# A nanobody interface on a SnoaL-like protein

The target was a SnoaL-like domain-containing protein from Actinomycetes. The site comprised a helix, the loop that follows it, and a neighboring surface of strands and loops.

Target sequence: MTDQTDRQDISDVLVRYATGIDRRDWPLFRTVFTDDCELDYGEIGTWHGVDAVVDFMVSAHEMAGHTLHRITNQAIDAHGDTATARAYVDALIMAPDNTSGVNAVGFYDDEFVRTDAGWRIRRRRFTTVLVRTVRP

The binder was a nanobody of 117 residues, with this starting sequence: QLQLVESGGGLVQAGGSLRLSCTASGSTSAMGWFRQGPGKEREFVAVIYLYTGSIYYVDSVKGRFTISRDNAKNTLYLQMNSLKSEDTAVYYCAAVGKDDGRSRKYWGKGTRVTVSS

Here is the predicted structure of the unmutated complex.
């Protein structure tokens, strides 16, 4: 029960990440991460702390048109109050008029911790596989 | 509260050029241009995303307009070449910036561009 419950709860955090972004629900998005989280997006940048992470995500999505983040192939390994996960991300980020955009595909390698408010991401590494322009 | 001030609008003959500027009063992380022509809804023109460097244009301006940013000056530019009468509009700057610890989208008051035949 506890392993299956933890796996489901961690999967729900990954889904909440996508939901927060795609709805521009930044208060919801903030609940995905610990306050002291670290994100490593390679050459795009690195961020320490949830305020910096939210600022980055707002800057990347707030002026976009439609966005859709799919978080799939979730491999979750939970042990007590910590966990790791690898997931695939397939994101579509359209220009404000929804006529063209970017498709970014890659991996998230995440470290989770159990907090009083539930599971949250403490560390994420994003590895880019492909970034391409999409057109109608 | 972050303020955006546009300048550079005016009257220009078809085929001419104008350069619009938008200066932000504080740090921004994404900036773009929108326009509203007579009797039309506001439409996207161009946007630049700071973190990725991605730039997008509406199809009708590709090859004629160039968006750029001077990070040191917090200033966004729109170089408009080969202007056409259908480019006549009020041009609005938009940006994402921080106010009271929270990131938000901001709009300028606009600058008018009139392209005469």
């Amino acid at each position: 029960m506890t392993d299956q419950t933890d796996r489901q709860d961690i999967s729900d955090v990954l889904v909440r990440y996508a939901t927060g972004i795609d709805r521009r629900d930044w208060p919801l998005f903030r609940t995905v991460f610990t306050d002291d989280c670290e994100l490593d997006y390679g050459e795009i940048g690195t961020w320490h702390g949830v305020d910096a992470v939210v600022d980055f995500m707002v800057s990347a999505h707030e002026m976009a048109g439609h966005t859709l983040h799919r978080i799939t192939n979730q491999a979750i390994d939970a042990h007590g109050d910590t966990a790791t996960a690898r997931a695939y991300v397939d994101a579509l980020i359209m220009a404000p008029d929804n006529t063209s955009g970017v498709n970014a595909v890659g991996f998230y390698d995440d470290e989770f911790v159990r907090t009083d408010a539930g599971w949250r991401i403490r560390r994420r590494r994003f590895t880019t596989v492909l970034v391409r322009t999409v057109r109608p | 509260q972050l303020q955006l001030v546009e300048s550079g609008g005016g009257l220009v003959q078809a085929g001419g050029s104008l350069r619009l500027s938008c200066t932000a009063s504080g740090s921004t992380s994404a900036m773009g241009w929108f326009r509203q022509g007579p009797g039309k809804e506001r439409e996207f023109v161009a946007v630049i995303y700071l973190y990725t460097g991605s730039i997008y244009y509406v199809d009708s301006v590709k090859g004629r307009f160039t968006i750029s940013r001077d990070n040191a000056k917090n200033t966004l530019y729109l170089q408009m070449n080969s202007l056409k009468s259908e480019d006549t509009a009020v041009y609005y700057c938009a940006a994402v910036g921080k106010d009271d610890g929270r990131s938000r989208k901001y709009w300028g008051k606009g600058t008018r561009v009139t392209v005469s035949s």

Residues are numbered sequentially along each chain, without an antibody numbering scheme. All structures and outcomes were computed rather than measured, and reflect how a model judged each variant's interface. Each mutant was compared with the parent sequence, meaning the best design up to that point.

## The strand surface and the helix

The first mutant carried Y56F. Binder Y56 had rested against target A95, G101 and V102. Predicted binding was greatly improved, and the change entered the parent sequence. The phenylalanine kept those neighbors and added target S100. Elsewhere, binder S29 and Y51 gained hydrogen bonds to target S59, while binder Y49 lost one to the backbone of target A64. This largely nonpolar patch probably suited a ring without a hydroxyl, which is costly to bury unpaired.

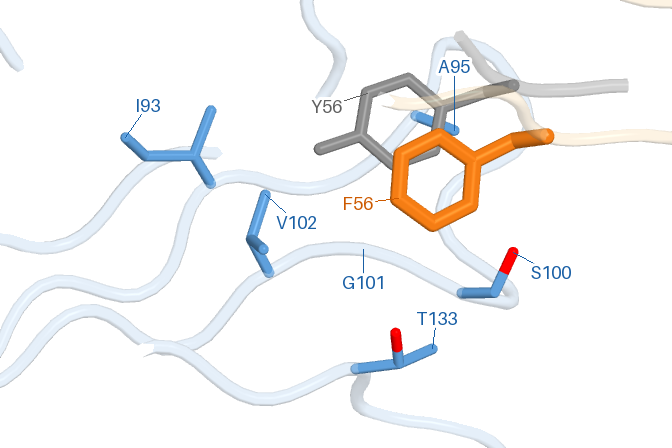
Y56F, with the old side chain in gray, the new one in orange, and target residues including A95, S100, G101 and V102 in blue. Only one of the repeated predictions is pictured each time, with dashes for its possible hydrogen bonds; a bond that most other predictions lack is treated as absent in the text.

Y51F removed the hydroxyl from another binder tyrosine, which lay against target F56, S59 and A60 and formed a hydrogen bond with S59. The mutant came out behind in the prediction. Its ring still met target F56 and S59, but the hydrogen bond and the A60 contact were gone, suggesting that this hydroxyl helped to seat the ring on the helix.

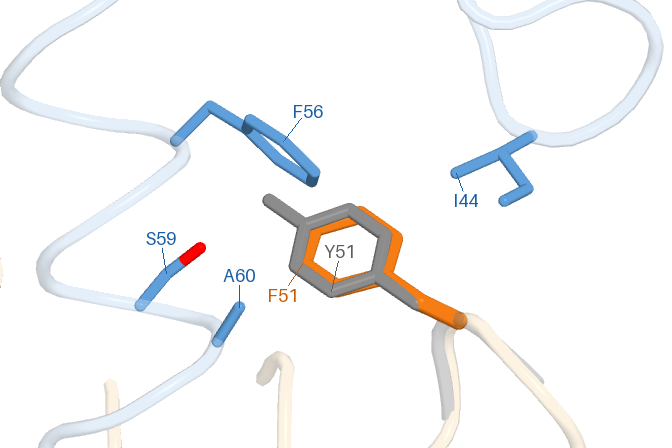
Y51F beside target I44, F56, S59 and A60.

S29E replaced a binder serine that touched target S59 and formed a hydrogen bond to its backbone. The calculation strongly disfavored the change. Glutamate stayed beside S59 without the bond, and binder Y51 and S103 also lost hydrogen bonds to the helix. A carboxylate cannot donate a hydrogen bond as serine does, which may explain the result.

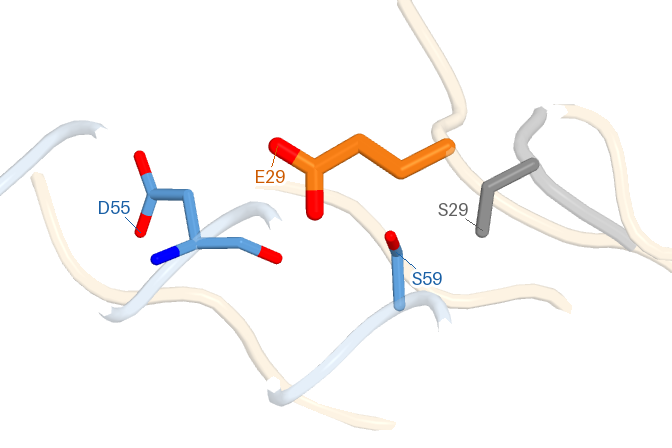
S29E with target D55 and S59.

In S29Y, the same serine bonded to target S59 gave way to tyrosine. Predicted binding was sharply reduced. The ring reached target D55 and S59 but made no backbone bond, and binder Y51 lost its own bond to S59. Both substitutions pointed to a need for a hydroxyl on a short side chain.

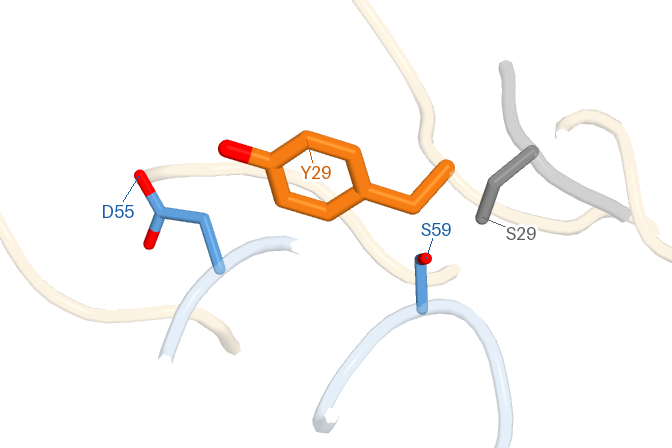
S29Y with target D55 and S59.

## Around target M63 and D55

Y49R altered a binder tyrosine that leaned on target M63 and formed a hydrogen bond to its backbone. This mutant was disfavored by the calculation. Arginine bonded to the backbones of target M63 and M94 and touched A64, but binder S29 came away from target S59. Despite the added bond, a flexible, charged side chain probably fitted this nonpolar region less well than an aromatic ring.

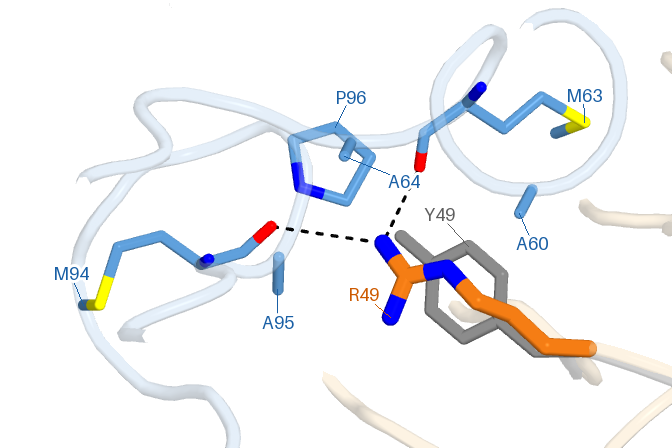
Y49R among target residues including M63, A64 and M94.

K98I put isoleucine in place of the binder lysine that formed a salt bridge with target D55. It fell far behind the parent sequence in the prediction. Isoleucine found no lasting partner, and hydrogen bonds from binder Y51 and S103 to the helix disappeared. The charge pair had probably helped to hold the binder loop against the helix.

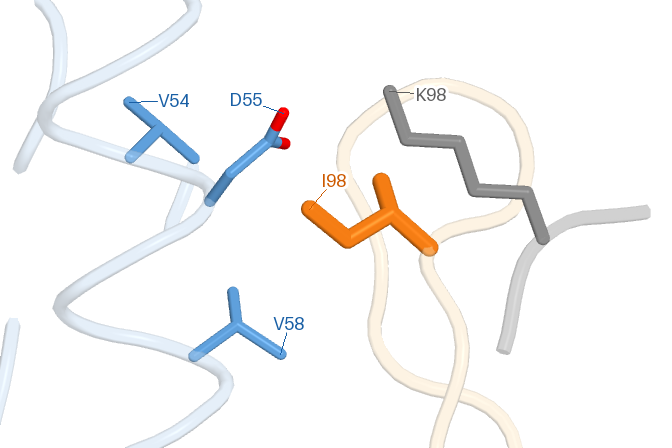
K98I near target V54, D55 and V58, with the old binder superimposed on the new pose.

A94Y enlarged a binder alanine that touched target M63. Predicted binding dropped steeply. The model could not place this mutant on the target reliably, so its contacts could not be interpreted. One plausible cause was a lack of room for a ring where a methyl group had been.

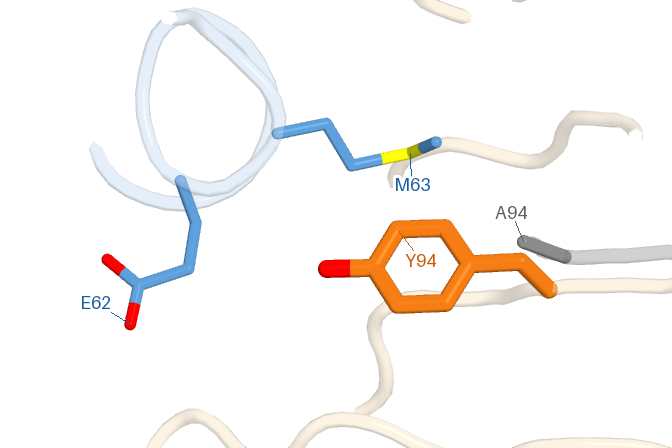
A94Y with target E62 and M63.

## The strand surface and the methionine loop

F56Q exchanged the binder ring lying over target A95, S100, G101 and V102 for a polar amide. The change was heavily disfavored by the calculation. Glutamine retained only the A95 contact, and binder S29, Y49 and Y51 all lost hydrogen bonds. A new salt bridge from binder D59 to target R135 did not compensate. As with the earlier comparison to tyrosine, the patch appeared to prefer a wholly nonpolar ring.

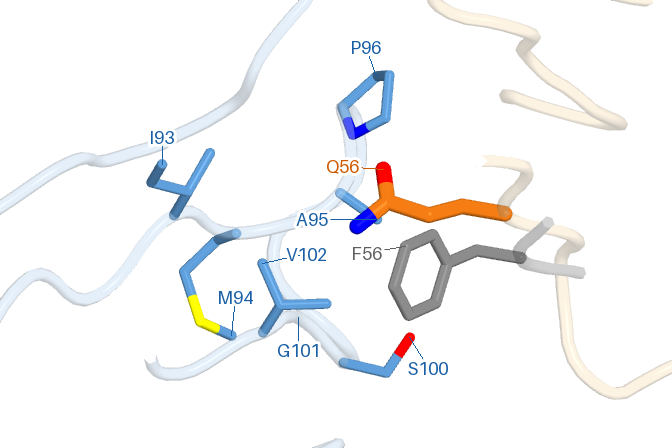
F56Q facing target residues including A95, S100, G101 and V102.

A30L lengthened another binder alanine in contact with target M63. The prediction placed this mutant far behind. Leucine made no persistent target contact, binder M31 met M63 instead, and binder S29 and Y49 lost their bonds to the target backbone. The larger side chain seemed to rearrange the loop that carried it.

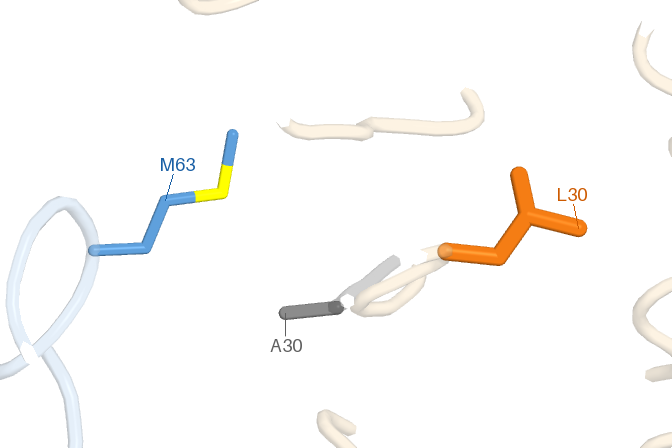
A30L with target M63.

## Target D55 and the patch around G101

R102K exchanged one positive side chain for another at a binder position that only grazed target D55. Predicted binding was improved, and the parent sequence now carried both Y56F and R102K. Lysine made the same marginal contact as arginine, so the contacts did not explain the gain.

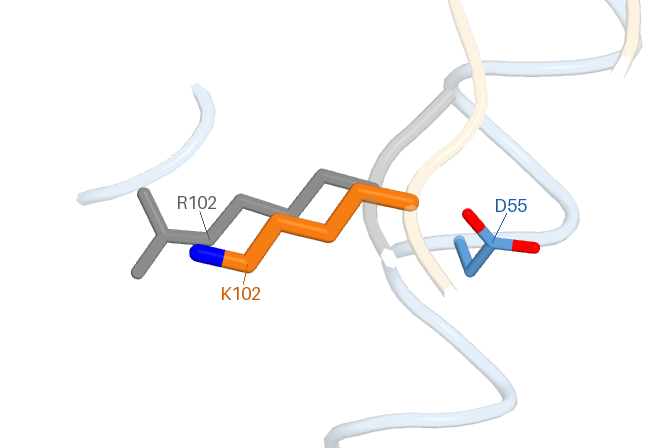
R102K with target D55.

F56Y restored the hydroxyl to the binder ring that covered target A95, S100, G101 and V102. The calculation strongly disfavored this reversal. Tyrosine lost the S100 contact, binder S29 lost its bond to target S59, and binder A30 parted from target M63. The result mirrored the first mutant and suggested that one hydroxyl could shift the fit across the interface.

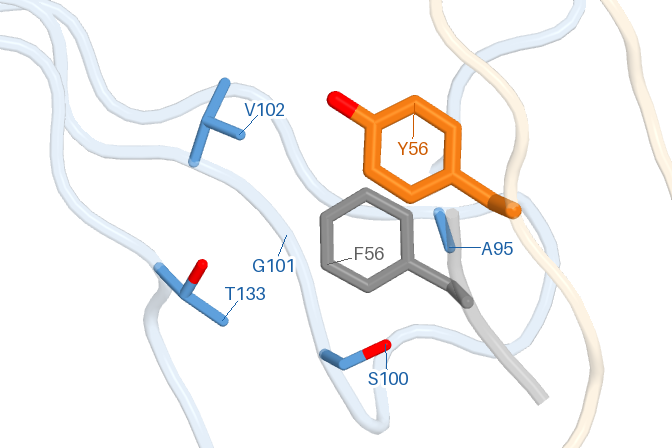
F56Y beside target A95, S100, G101, V102 and T133.

K102L removed the charge from the binder lysine at the fringe of target D55. Predicted binding was greatly reduced. Leucine settled against D55, while the contacts of binder A30 with target M63 and binder Y51 with target I44 were lost. A positive charge may have helped near the aspartate even without a salt bridge, although charge alone could not explain the preference for lysine over arginine.

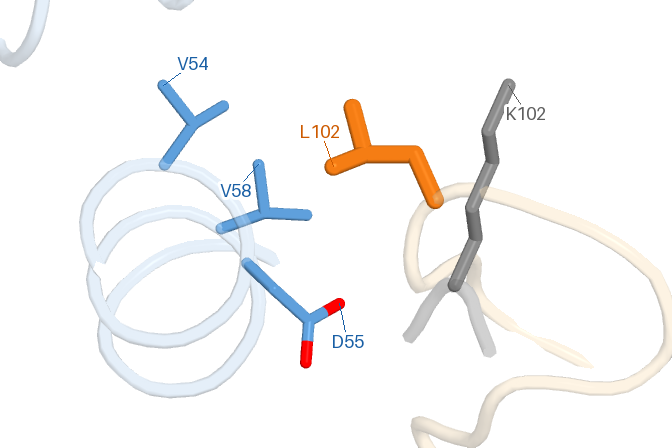
K102L near target V54, D55 and V58.

## The helix and the adjoining loops

Y51F was next made in the parent sequence containing K102, where the binder tyrosine touched target I44, F56, S59 and A60 and bonded to S59. It again came out behind in the prediction. Phenylalanine kept the three helix neighbors but lost I44 and the hydrogen bond. That bond was the loss common to both backgrounds, which strengthened the case for the hydroxyl.

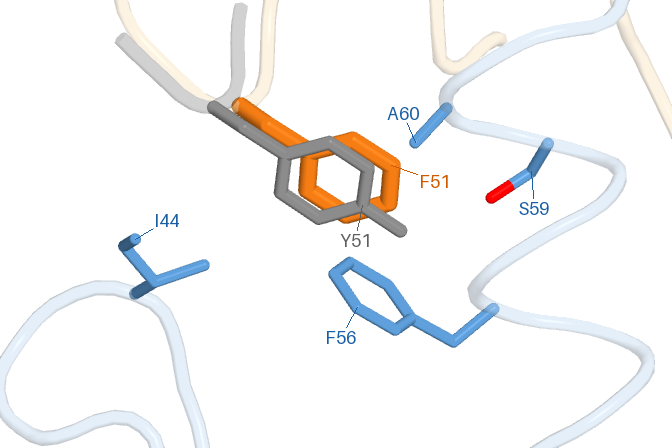
Y51F with target I44, F56, S59 and A60.

A30L was also repeated in this background, in which the binder alanine still met target M63. The calculation disfavored it by a wide margin. As before, leucine held no regular contact with the target, binder M31 moved against M63, and the hydrogen bonds from binder S29 and Y49 were lost. The position appeared to require a small residue.

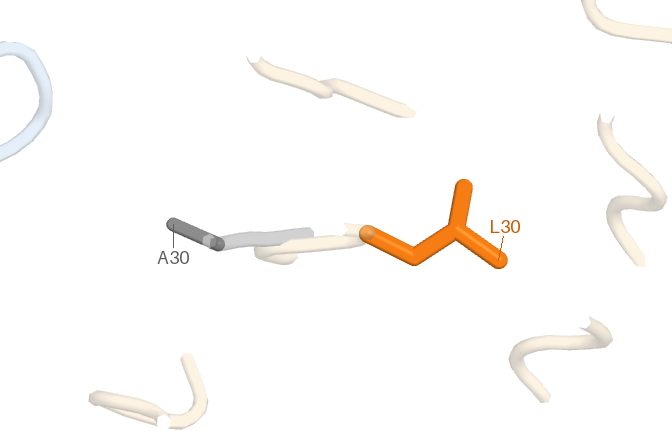
A30L with the old binder superimposed on the new pose and no target residue near enough to be drawn.

Y49W placed tryptophan where the binder tyrosine had touched target M63 and bonded to its backbone. This mutant came out ahead in the prediction, and Y49W joined Y56F and R102K in the parent sequence. Tryptophan preserved the backbone bond and spread across target A64, I93, M94, A95 and V102. Binder V47 also gained a contact with target M63, and binder K105 with target E62. The indole probably suited the site because it combined a hydrogen bond donor with a broader nonpolar face than tyrosine or arginine offered.

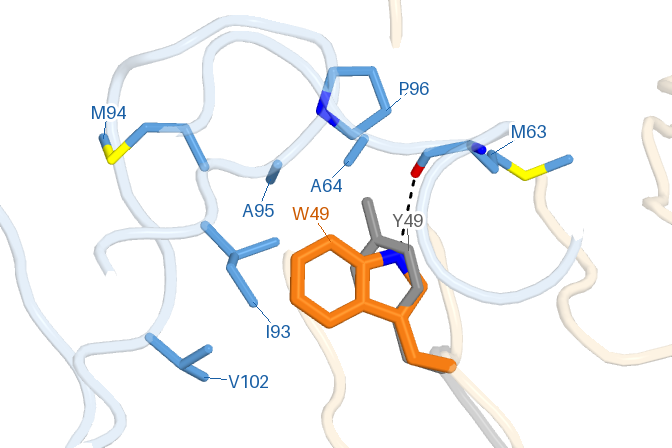
Y49W among target M63, A64, I93, M94, A95, P96 and V102.

## Target E62, M63 and the helix face

R104T shortened and neutralized a binder arginine that only brushed target E62. Predicted binding was essentially unchanged, and the parent sequence kept its arginine. Threonine touched E62 just as lightly, suggesting that neither side chain contributed much to the interface.

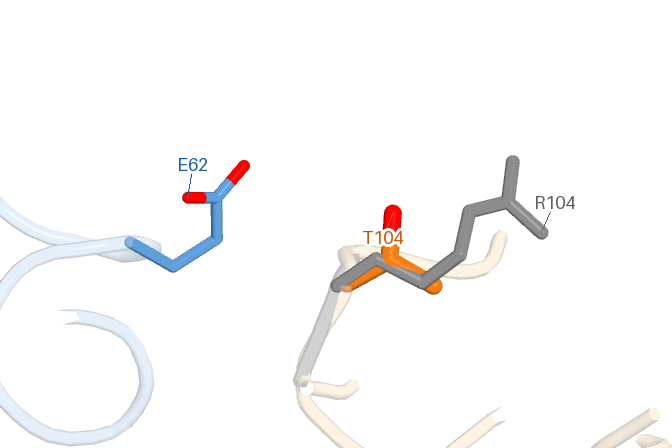
R104T with target E62.

A94L added bulk to a binder alanine that now lay at the limit of contact with target M63. The change reduced predicted binding. Leucine made fuller contact with M63, but binder K105 lost its contact with that methionine. Together with the tyrosine mutant, this suggested a confined space in which larger residues crowded their neighbors.

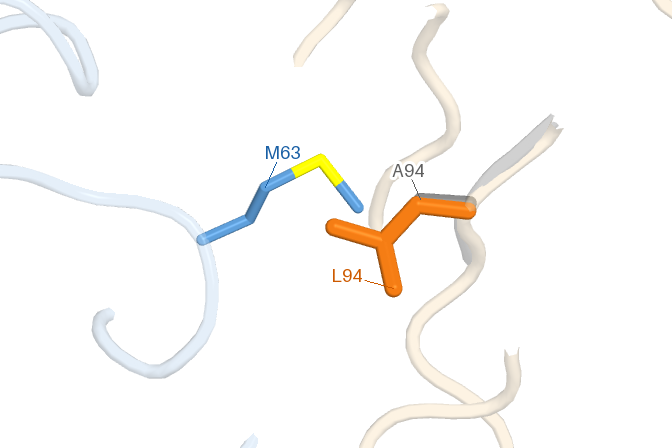
A94L with target M63.

Y51R replaced the binder ring that spanned target I44, F56, S59 and A60 and bonded to S59. The mutant was disfavored by the calculation. Arginine retained only the contact with target F56. Binder W49 also shifted, moving its hydrogen bond from the backbone of target M63 to that of A60 and leaving I93 and M94. Tyrosine apparently supplied both a ring and a well-placed hydroxyl, a combination that neither replacement reproduced.

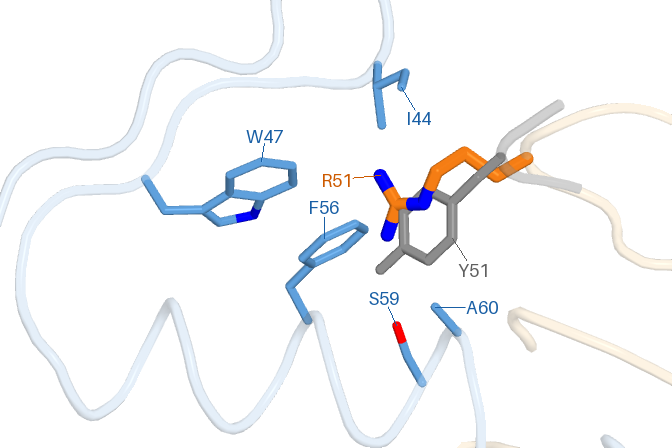
Y51R beside target I44, W47, F56, S59 and A60.

## The interface as a whole

The best design combined Y49W, Y56F and R102K. It came out far ahead of the starting nanobody in the prediction, and its interface was modelled with confidence.

Final sequence: QLQLVESGGGLVQAGGSLRLSCTASGSTSAMGWFRQGPGKEREFVAVIWLYTGSIFYVDSVKGRFTISRDNAKNTLYLQMNSLKSEDTAVYYCAAVGKDDGKSRKYWGKGTRVTVSS

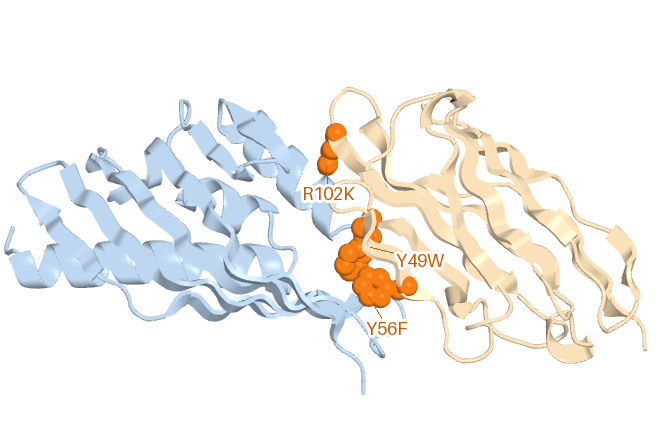
The final complex, with the target in pale blue, the binder in pale orange, and the side chains changed by Y49W, Y56F and R102K as orange spheres.

On the nonpolar surface around target A95 and V102, the predictions favored two aromatic binder residues: phenylalanine at position 56, and tryptophan at 49, which also bonded to the backbone of target M63. Along the helix they favored polar partners. Binder S29 and Y51 formed hydrogen bonds with target S59, while binder K98 paired with target D55. Binder S103 also bonded to D55, but was never varied. Lysine was the preferred residue of those tried at binder position 102, whereas position 104 accepted threonine with little effect.

The predictions argued against enlarging binder S29, or A30 and A94 beside target M63, and against putting hydrocarbon side chains in place of the lysines near target D55. They also disfavored arginine at binder positions 49 and 51 and polar groups at 56. An aromatic hydroxyl was favored at binder position 51, where it had a hydrogen bond partner on the target, and disfavored at 56, where it had none.